Side-chain changes in an antibody Fv modelled against a DUF3006 protein

The starting design is an antibody Fv set against a DUF3006 domain-containing protein from Halobacteriales, or possibly a single domain of it. All structures and binding outcomes described here are computed, and none is measured.

Target sequence: MTADGSNVADGRYTAVLDRFETTDGGEELAVLLLESGDEVVAERAIPTWRLPENARRQDAVLELALRNGYVVSMTYDPETTERRTEEAQSRFDRLAERPGEESGDGNGKS

Starting design: VH: QVQLVESGGGVAQPGRSLRLSCAASGFTFSKAGMHWVRQAPGKGLEWVAGISYFGLFIYYTDSVKGRFTISRDNSRSTLYLDINSLRAEDTAVYYCARLVRFGGFGFFELWGLGTLVTVSS VL: DIQVTQSPSSLSAFVGDRVTITCRASQGKSNNFNWYQQKPGRAPKLLISSATFLRRGVPSRFTASGSGTHFTLTISSLQPEDFATYYCQQLENSVRPAFGGGTKVDIK

A model of the two together, with the target as the first chain:
């Protein structure tokens, strides 16, 4: 295990910029979620200045390469970024549904 | 069938320890930031701890630092809270909650029903 | 850490009344501000996310406004099912929540 939040094989991964964090020393880190298929398999934090400038935004999609557990290359994917942003808007609209314990709260207009 | 189910609550003496568990089902657990929120009887909601998708970032409210440990096991879709050095003020219903994120916003859309921890002598 | 102050802590109202609940955050970072309803013995339910977006299935009599450090929830015509406790919540950097102290809305 390196300084990352998981241990995955070296190779290429699709990654999504999830959020920004600030260290106690004031450095901004971009948190990247590494995907394999439909699953998130790792997260990595890198200084924001290491990202391509056009990828320094939440939900940016990148192609990463890992070597010895470290991110060694990054390429921004604007087409996938745009497509996933549209798909995320659709999921946002569906989050008004209550999953789980109660099927109806009785407060809707009738 | 998306749900969160907490367990592990009960009565404990001050200074003892408990482990709370939260079993998740119906969604991809590794894609969710997970949190514990507690509510003392008759009181308001108090955020306790949060953990990122693989534990790279872990957050605690100040009053529990050094005593509580949040962790997760993604292979079992389970969130944990280890509560050590229990105090009377830790008496509360403990909820697990899934953080949903969209476009720089976050909110707790999914909550469990909670598990009661009672600390008494 | 962000601190969120919610007022009033309680109120009594008649069915049909207009009620307003106010929250102030110690820092005005974003509109990442949410409102929850909680009935006794139940988990909180998300009503409004991202300051003003009413969640699906929530009645239109619930509205919210605000930005920066000042946010309000209004129930335009209180109904029997609305008697509950309401919480606001700010989410710093989308990961660190801070809840208001709650407002208990009681039947008068």
């Amino acid at each position: 295990m390196t300084a990352d939040g998981s241990n995955v094989a070296d190779g290429r991964y699709t990654a999504v910029l999830d959020r920004f964090e600030t260290t106690d020393g004031g450095e901004e880190l971009a948190v990247l979620l590494l995907e394999s298929g439909d699953e998130v398999v790792a997260e990595r934090a890198i200084p924001t200045w290491r990202l391509p400038e056009n990828a320094r935004r939440q939900d940016a999609v990148l192609e990463l390469a890992l070597r010895n557990g470290y991110v060694v290359s990054m390429t921004y994917d604007p087409e996938t970024t745009e497509r996933r942003t549209e798909e995320a808007q659709s999921r946002f609209d569906r989050l008004a549904e209550r999953p789980g314990e109660e099927s109806g709260d009785g407060n809707g207009k009738s | 069938q998306v749900q969160l189910v907490e367990s592990g609550g009960g009565v404990a003496q001050p200074g003892r320890s408990l482990r709370l568990s939260c079993a998740a089902s119906g969604f991809t657990f590794s894609k969710a930031g997970m949190h514990w929120v507690r509510q003392a009887p008759g009181k308001g909601l108090e955020w306790v701890a949060g953990i990122s998708y693989f534990g790279l970032f872990i957050y605690y409210t100040d009053s529990v630092k050094g005593r509580f440990t949040i962790s997760r096991d993604n292979s079992r879709s389970t969130l944990y809270l280890d509560i050590n050095s229990l105090r009377a003020e830790d008496t509360a219903v403990y909820y697990c909650a899934r953080l949903v994120r969209f476009g720089g916003f976050g909110f707790f859309e999914l909550w469990g029903l909670g598990t009661l921890v009672t600390v008494s002598s | 850490d962000i601190q969120v102050t919610q007022s009033p802590s309680s109120l009594s109202a008649f069915v049909g009344d207009r009620v307003t609940i106010t929250c102030r955050a110690s820092q005005g970072k974003s509109n990442n501000f949410n409102w929850y309803q909680q009935k006794p013995g139940r988990a909180p339910k998300l009503l409004i996310s991202s300051a003003t977006f009413l969640r699906r299935g929530v009645p239109s009599r619930f509205t919210a406004s605000g930005s920066g450090t000042h946010f309000t929830l209004t129930i335009s015509s209180l109904q029997p099912e609305d008697f509950a406790t309401y919480y606001c919540q700010q989410l710093e950097n989308s990961v660190r929540p801070a809840f208001g102290g709650g407002t208990k809305v009681d039947i008068k």

Heavy- and light-chain residues carry the prefixes H: and L:, and target residues have none. Numbering is sequential along each chain, without a standard antibody scheme.

The heavy chain makes most of the initial interface. CDR-H1 meets D38, E39 and V40, while CDR-H2 lies across strands that mix acidic residues (D18, E21, E43) with nonpolar ones (V31, L33, V40). CDR-H3 reaches D18, Q58 and the helix bearing F92, and L:R56 rests against the loop residue A96. Each trial is compared with the parent sequence, the best design up to that point.

Trial 1. H:Y53W, H:R101L and H:F102M are introduced together. In the parent, H:Y53 hydrogen-bonds to D18 and touches L33 and E43, H:R101 forms a salt bridge with D18, and H:F102 lies against A88, Q89 and F92. The combination is expected to reduce affinity and is dropped. No reliable pose emerges. Removing both the hydroxyl and the positive charge that serve D18 is a plausible cause, although the mutations cannot be separated.

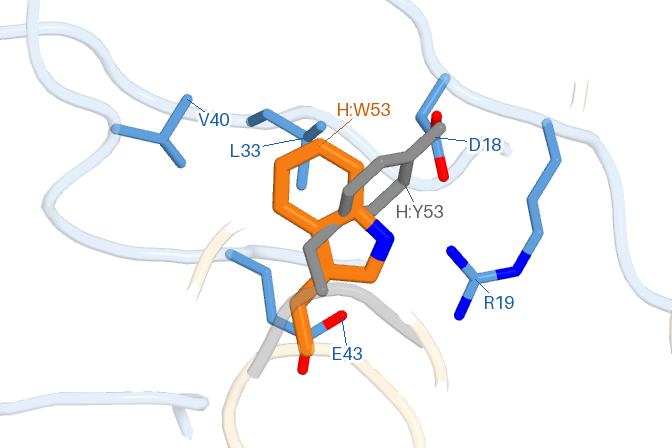
H:Y53W near D18, L33 and E43, with the old side chain in gray, the new one in orange and target residues in blue. The close-ups each come from a single predicted structure, whose polar contacts are dashed; the text follows the consensus of the predictions, so the two can differ.

Trial 2. H:F57H replaces a ring that rests on E21, V31 and A45, and H:R101L again removes the arginine paired with D18. This variant is a far poorer predicted binder, so the parent stands. The model cannot place it with confidence. A more polar ring may suit V31 and A45 less well, and leucine cannot balance an aspartate's charge; either could be responsible.

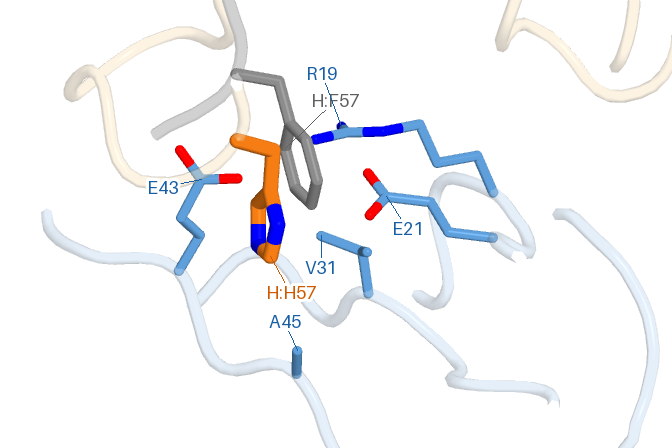
H:F57H beside E21, V31 and A45.

Trial 3. H:F54V shortens a CDR-H2 side chain that touches G5, S6 and the strand from V40 to E43, where its backbone also hydrogen-bonds to E43. The mutation is favored by the calculation and enters the parent sequence. Valine keeps the strand contacts and the backbone bond but leaves G5 and S6. The pose shifts, giving hydrogen bonds from H:T28 to D38 and H:S30 to E39, while H:L56 moves off R44 and A45. A compact nonpolar group probably lets CDR-H1 settle more favorably against the target.

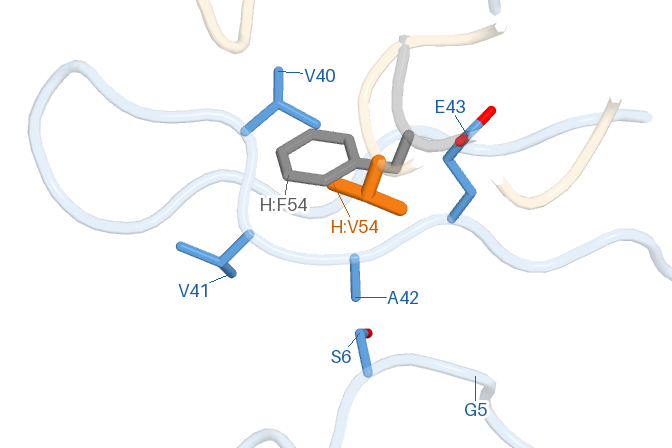
H:F54V with G5, S6 and V40 to E43.

Trial 4. This trial combines H:K31R, H:F102Q and L:V95L. H:K31 pairs with D38 and touches V40, H:F102 lies on the helix, and L:V95 only grazes R19 and E21. Predicted affinity is essentially unchanged, and the parent is retained. The arginine forms salt bridges with both E35 and D38, and the leucine settles against R19, but the glutamine merely brushes A88 and F92. Gains and losses may cancel, or each may be small.

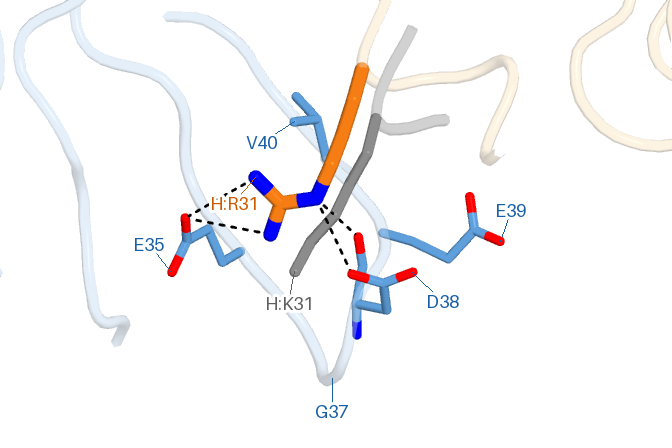
H:K31R near E35, D38, E39 and V40.

Trial 5. H:S52T adds a methyl group to a serine that hydrogen-bonds to E43, while L:R56H alters a residue with no stable target contact in the current parent. The pair is strongly disfavored by the calculation and is set aside. Threonine still bonds to E43 and histidine finds no lasting partner, so the contacts do not explain the result.

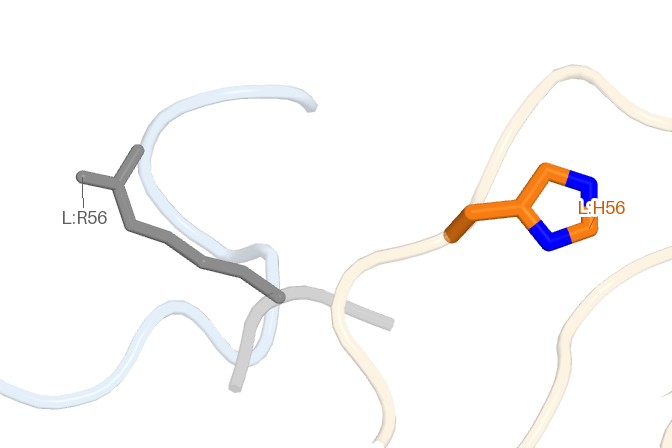
L:R56H, with the old binder laid onto the new pose and no target residue near enough to draw.

Trial 6. H:S52P replaces the same E43-bonded serine, and L:L54M changes a CDR-L2 residue that has no persistent contact. The variant comes out far behind in the prediction and is not kept. Its placement is uncertain. Proline lacks the hydroxyl and constrains the backbone, but threonine kept the bond and also fared badly. A tight steric requirement at H:52 would fit both trials, though each includes a light-chain mutation.

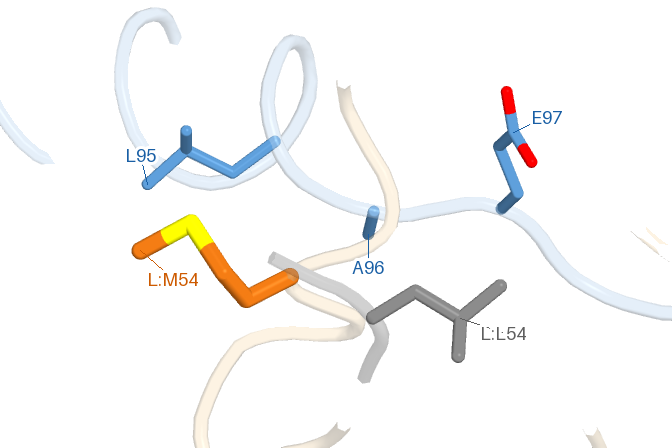
L:L54M near L95, A96 and E97, with the variant laid onto the earlier design's pose.

Trial 7. H:F102G alone removes the ring lying on A88, Q89 and F92. It is predicted to be harmful, and phenylalanine stays. Glycine makes no sustained contact with the target. Lost helix packing, perhaps with added loop flexibility, is the likely cost. Since glutamine is tolerated in the combination of trial 4, the position may need a side chain without needing an aromatic one.

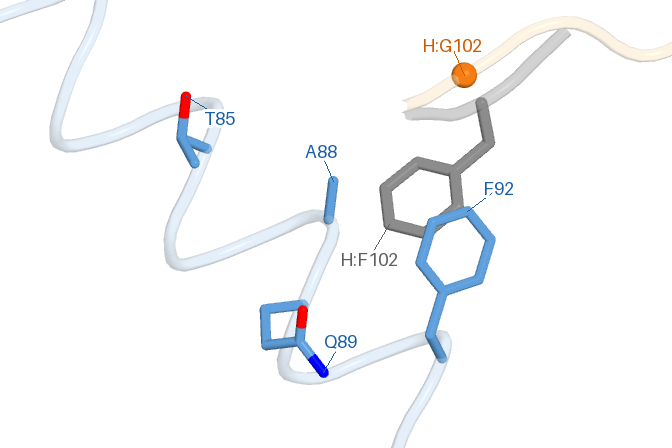
H:F102G opposite A88, Q89 and F92.

Trial 8. H:K31R is now combined with H:Y53H and L:F53Y. The lysine pairs with D38, the tyrosine bonds to D18 and touches L33 and E43, and the phenylalanine contacts F92. Together the mutations are expected to enhance affinity, and all are carried forward. H:R31 forms a salt bridge with E35 and keeps the bond to the D38 backbone, although it approaches the positively charged R84. H:H53 retains only L33, and L:Y53 has no stable contact. Arginine's reach toward E35 may help, but that bridge also appears in trial 4 without a net gain, so the source of the improvement is unresolved.

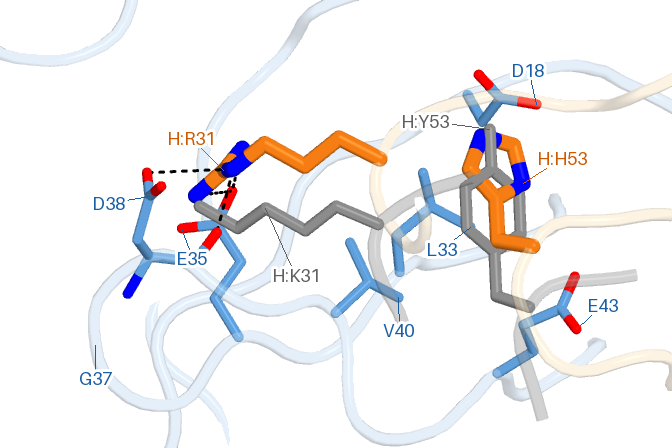
H:Y53H and H:K31R with D18, L33, E35 and D38.

Trial 9. H:G33Y adds a large side chain where glycine has no regular target contact, and H:F105H replaces a ring that just brushes Q58. The result is a better predicted binder and becomes the parent sequence. The pose shifts: H:H105 and L:Y53 both meet F92, while H:Y33 grazes R19. H:R101 moves away from R19 and bonds to the D18 backbone. Fuller coverage of F92 and less repulsion between arginines could both contribute, with neither mutation tested alone.

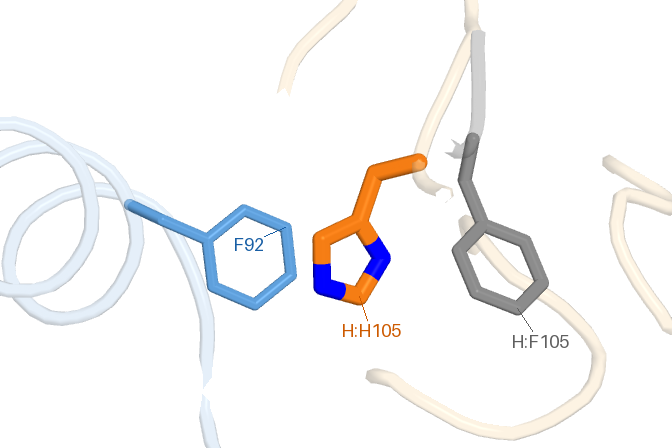
H:F105H beside F92, with the old binder laid onto the new pose.

Trial 10. H:V54N puts an amide in place of the valine, which now contacts D4, V40, A42 and E43. The calculation disfavors it heavily, and valine is retained. No dependable pose is found. Because asparagine is close to valine in size, polarity or backbone preference is the likelier problem. With trial 3, this suggests that the strand surface suits a side chain that is both small and nonpolar.

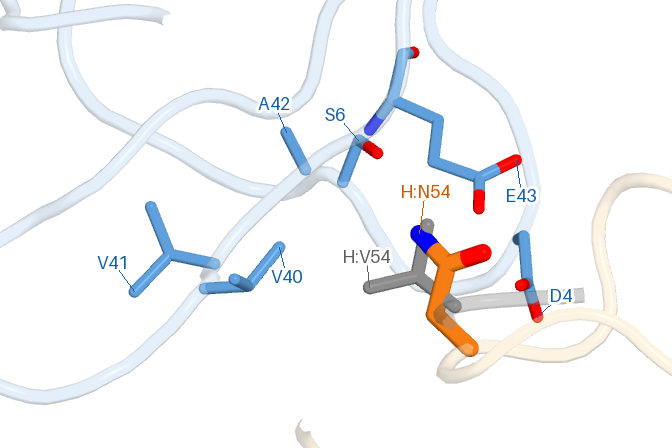
H:V54N near D4, V40, A42 and E43.

Trial 11. L:R55L removes the charge from a CDR-L2 residue resting on L95 and A96. The mutation is predicted to be harmless but brings no advantage, so the parent is unchanged. Leucine touches the same residues only lightly, which suggests that this contact at the helix end contributes little.

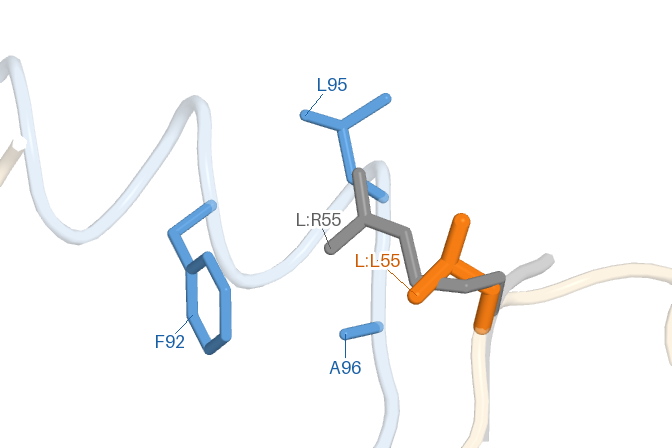
L:R55L next to F92, L95 and A96.

Trial 12. H:F102L changes the ring contacting A88 and F92, and L:S94Y enlarges a CDR-L3 serine with no steady partner. The pair comes out ahead in the prediction and is adopted. Leucine lies against R91 and F92, while tyrosine rests on Q58 and hydrogen-bonds to it. H:Y33 gains a bond to D18 and H:H53 reaches V40. Against this, H:R101 loses its bond to the D18 backbone, H:G103 loses one to D59, and H:R98 nears the like-charged R91. Leucine seems to preserve helix packing while tyrosine extends the interface, but their shares are unknown.

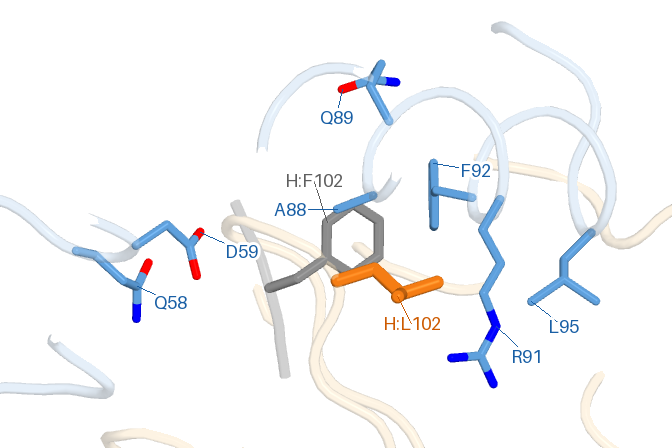
H:F102L with A88, R91 and F92.

Trial 13. H:S30L replaces a serine bonded to E39 and the V40 backbone, and H:R101L replaces the arginine now bridging D18 and D59. A large reduction in affinity is expected, and neither is kept. The model yields no trustworthy pose. Leucine can supply none of these polar interactions, which probably explains the loss. Every variant containing H:R101L loses its pose, implicating the arginine, although it is never changed alone.

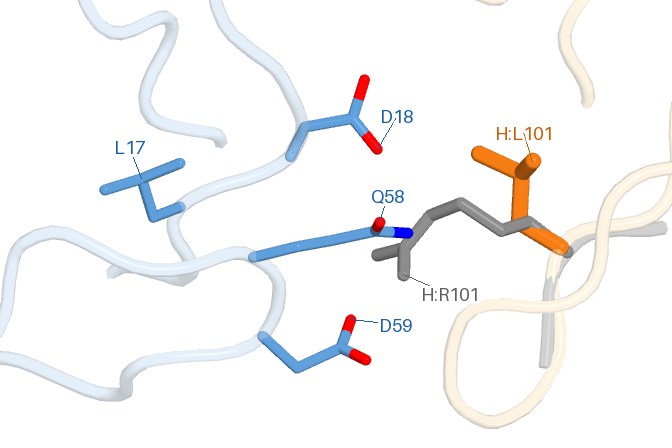
H:R101L near D18, Q58 and D59.

Trial 14. L:Y53T shrinks the CDR-L2 side chain lying against F92. The prediction is about level with the parent, which keeps its tyrosine. Threonine still touches F92, while L:R56 gains contact with E97 and leaves the vicinity of K109. An aromatic ring appears unnecessary here.

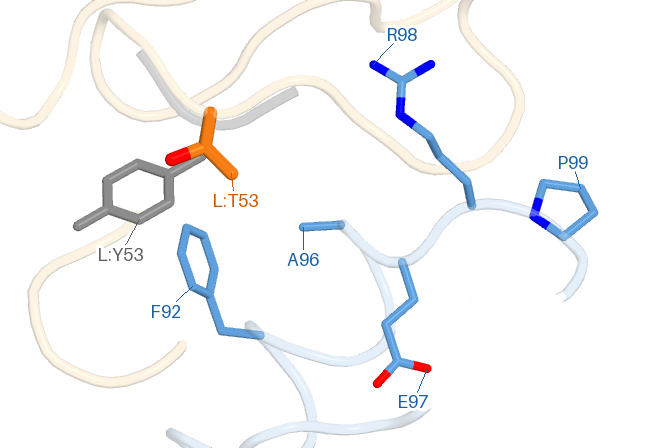
L:Y53T near F92, A96 and E97.

Trial 15. L:Y53W instead enlarges the tyrosine that contacts F92. The calculation is indifferent to this mutation, and the parent remains. Tryptophan extends from F92 to E97, R98 and P99, and H:L56 regains R44. Since small and large side chains perform alike, extra contact with this loop apparently adds little.

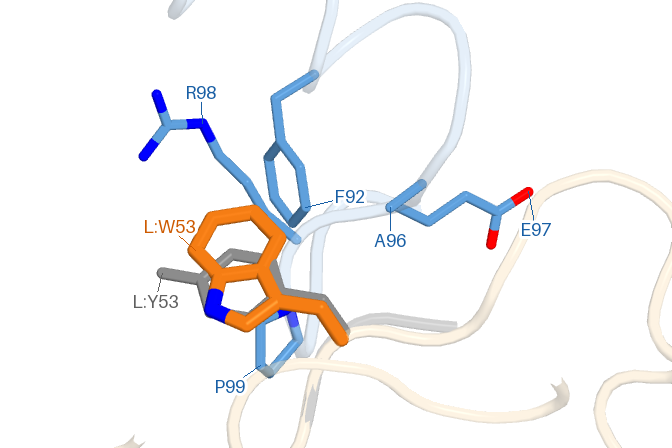
L:Y53W with F92, E97, R98 and P99.

The best design overall is that of trial 12, a far better predicted binder than the start, with a confidently modelled interface. It carries H:K31R, H:G33Y, H:Y53H, H:F54V, H:F102L, H:F105H, L:F53Y and L:S94Y.

Final design: VH: QVQLVESGGGVAQPGRSLRLSCAASGFTFSRAYMHWVRQAPGKGLEWVAGISHVGLFIYYTDSVKGRFTISRDNSRSTLYLDINSLRAEDTAVYYCARLVRLGGHGFFELWGLGTLVTVSS VL: DIQVTQSPSSLSAFVGDRVTITCRASQGKSNNFNWYQQKPGRAPKLLISSATYLRRGVPSRFTASGSGTHFTLTISSLQPEDFATYYCQQLENYVRPAFGGGTKVDIK

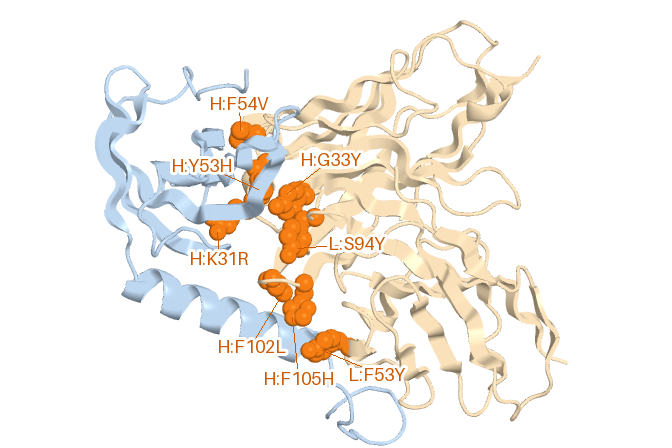
The whole final complex, with the target in pale blue, the binder in pale orange and side chains that differ from the start as orange spheres.

Against this target, the predictions favor positive charges and hydrogen-bond donors facing the acidic residues. H:R101 serves D18 and D59, H:R31 serves E35, and the hydroxyls of H:T28, H:S30, H:Y33, H:S52 and H:Y59 meet D38, E39, D18, E43 and E21, respectively. The clearest single preference is for a compact nonpolar side chain at H:54, against V40 and A42, where the CDR-H2 backbone bonds to E43. On the helix, the favored designs cover F92 with a substantial side chain at H:102, supported by H:H105 and H:F107, while L:Y94 engages Q58. L:53 and L:55 appear tolerant. The predictions argue against asparagine at H:54 and glycine at H:102 and, on the weaker evidence of combined mutations, against replacing H:R101, H:S30, H:S52 or H:F57 with the residues tried here.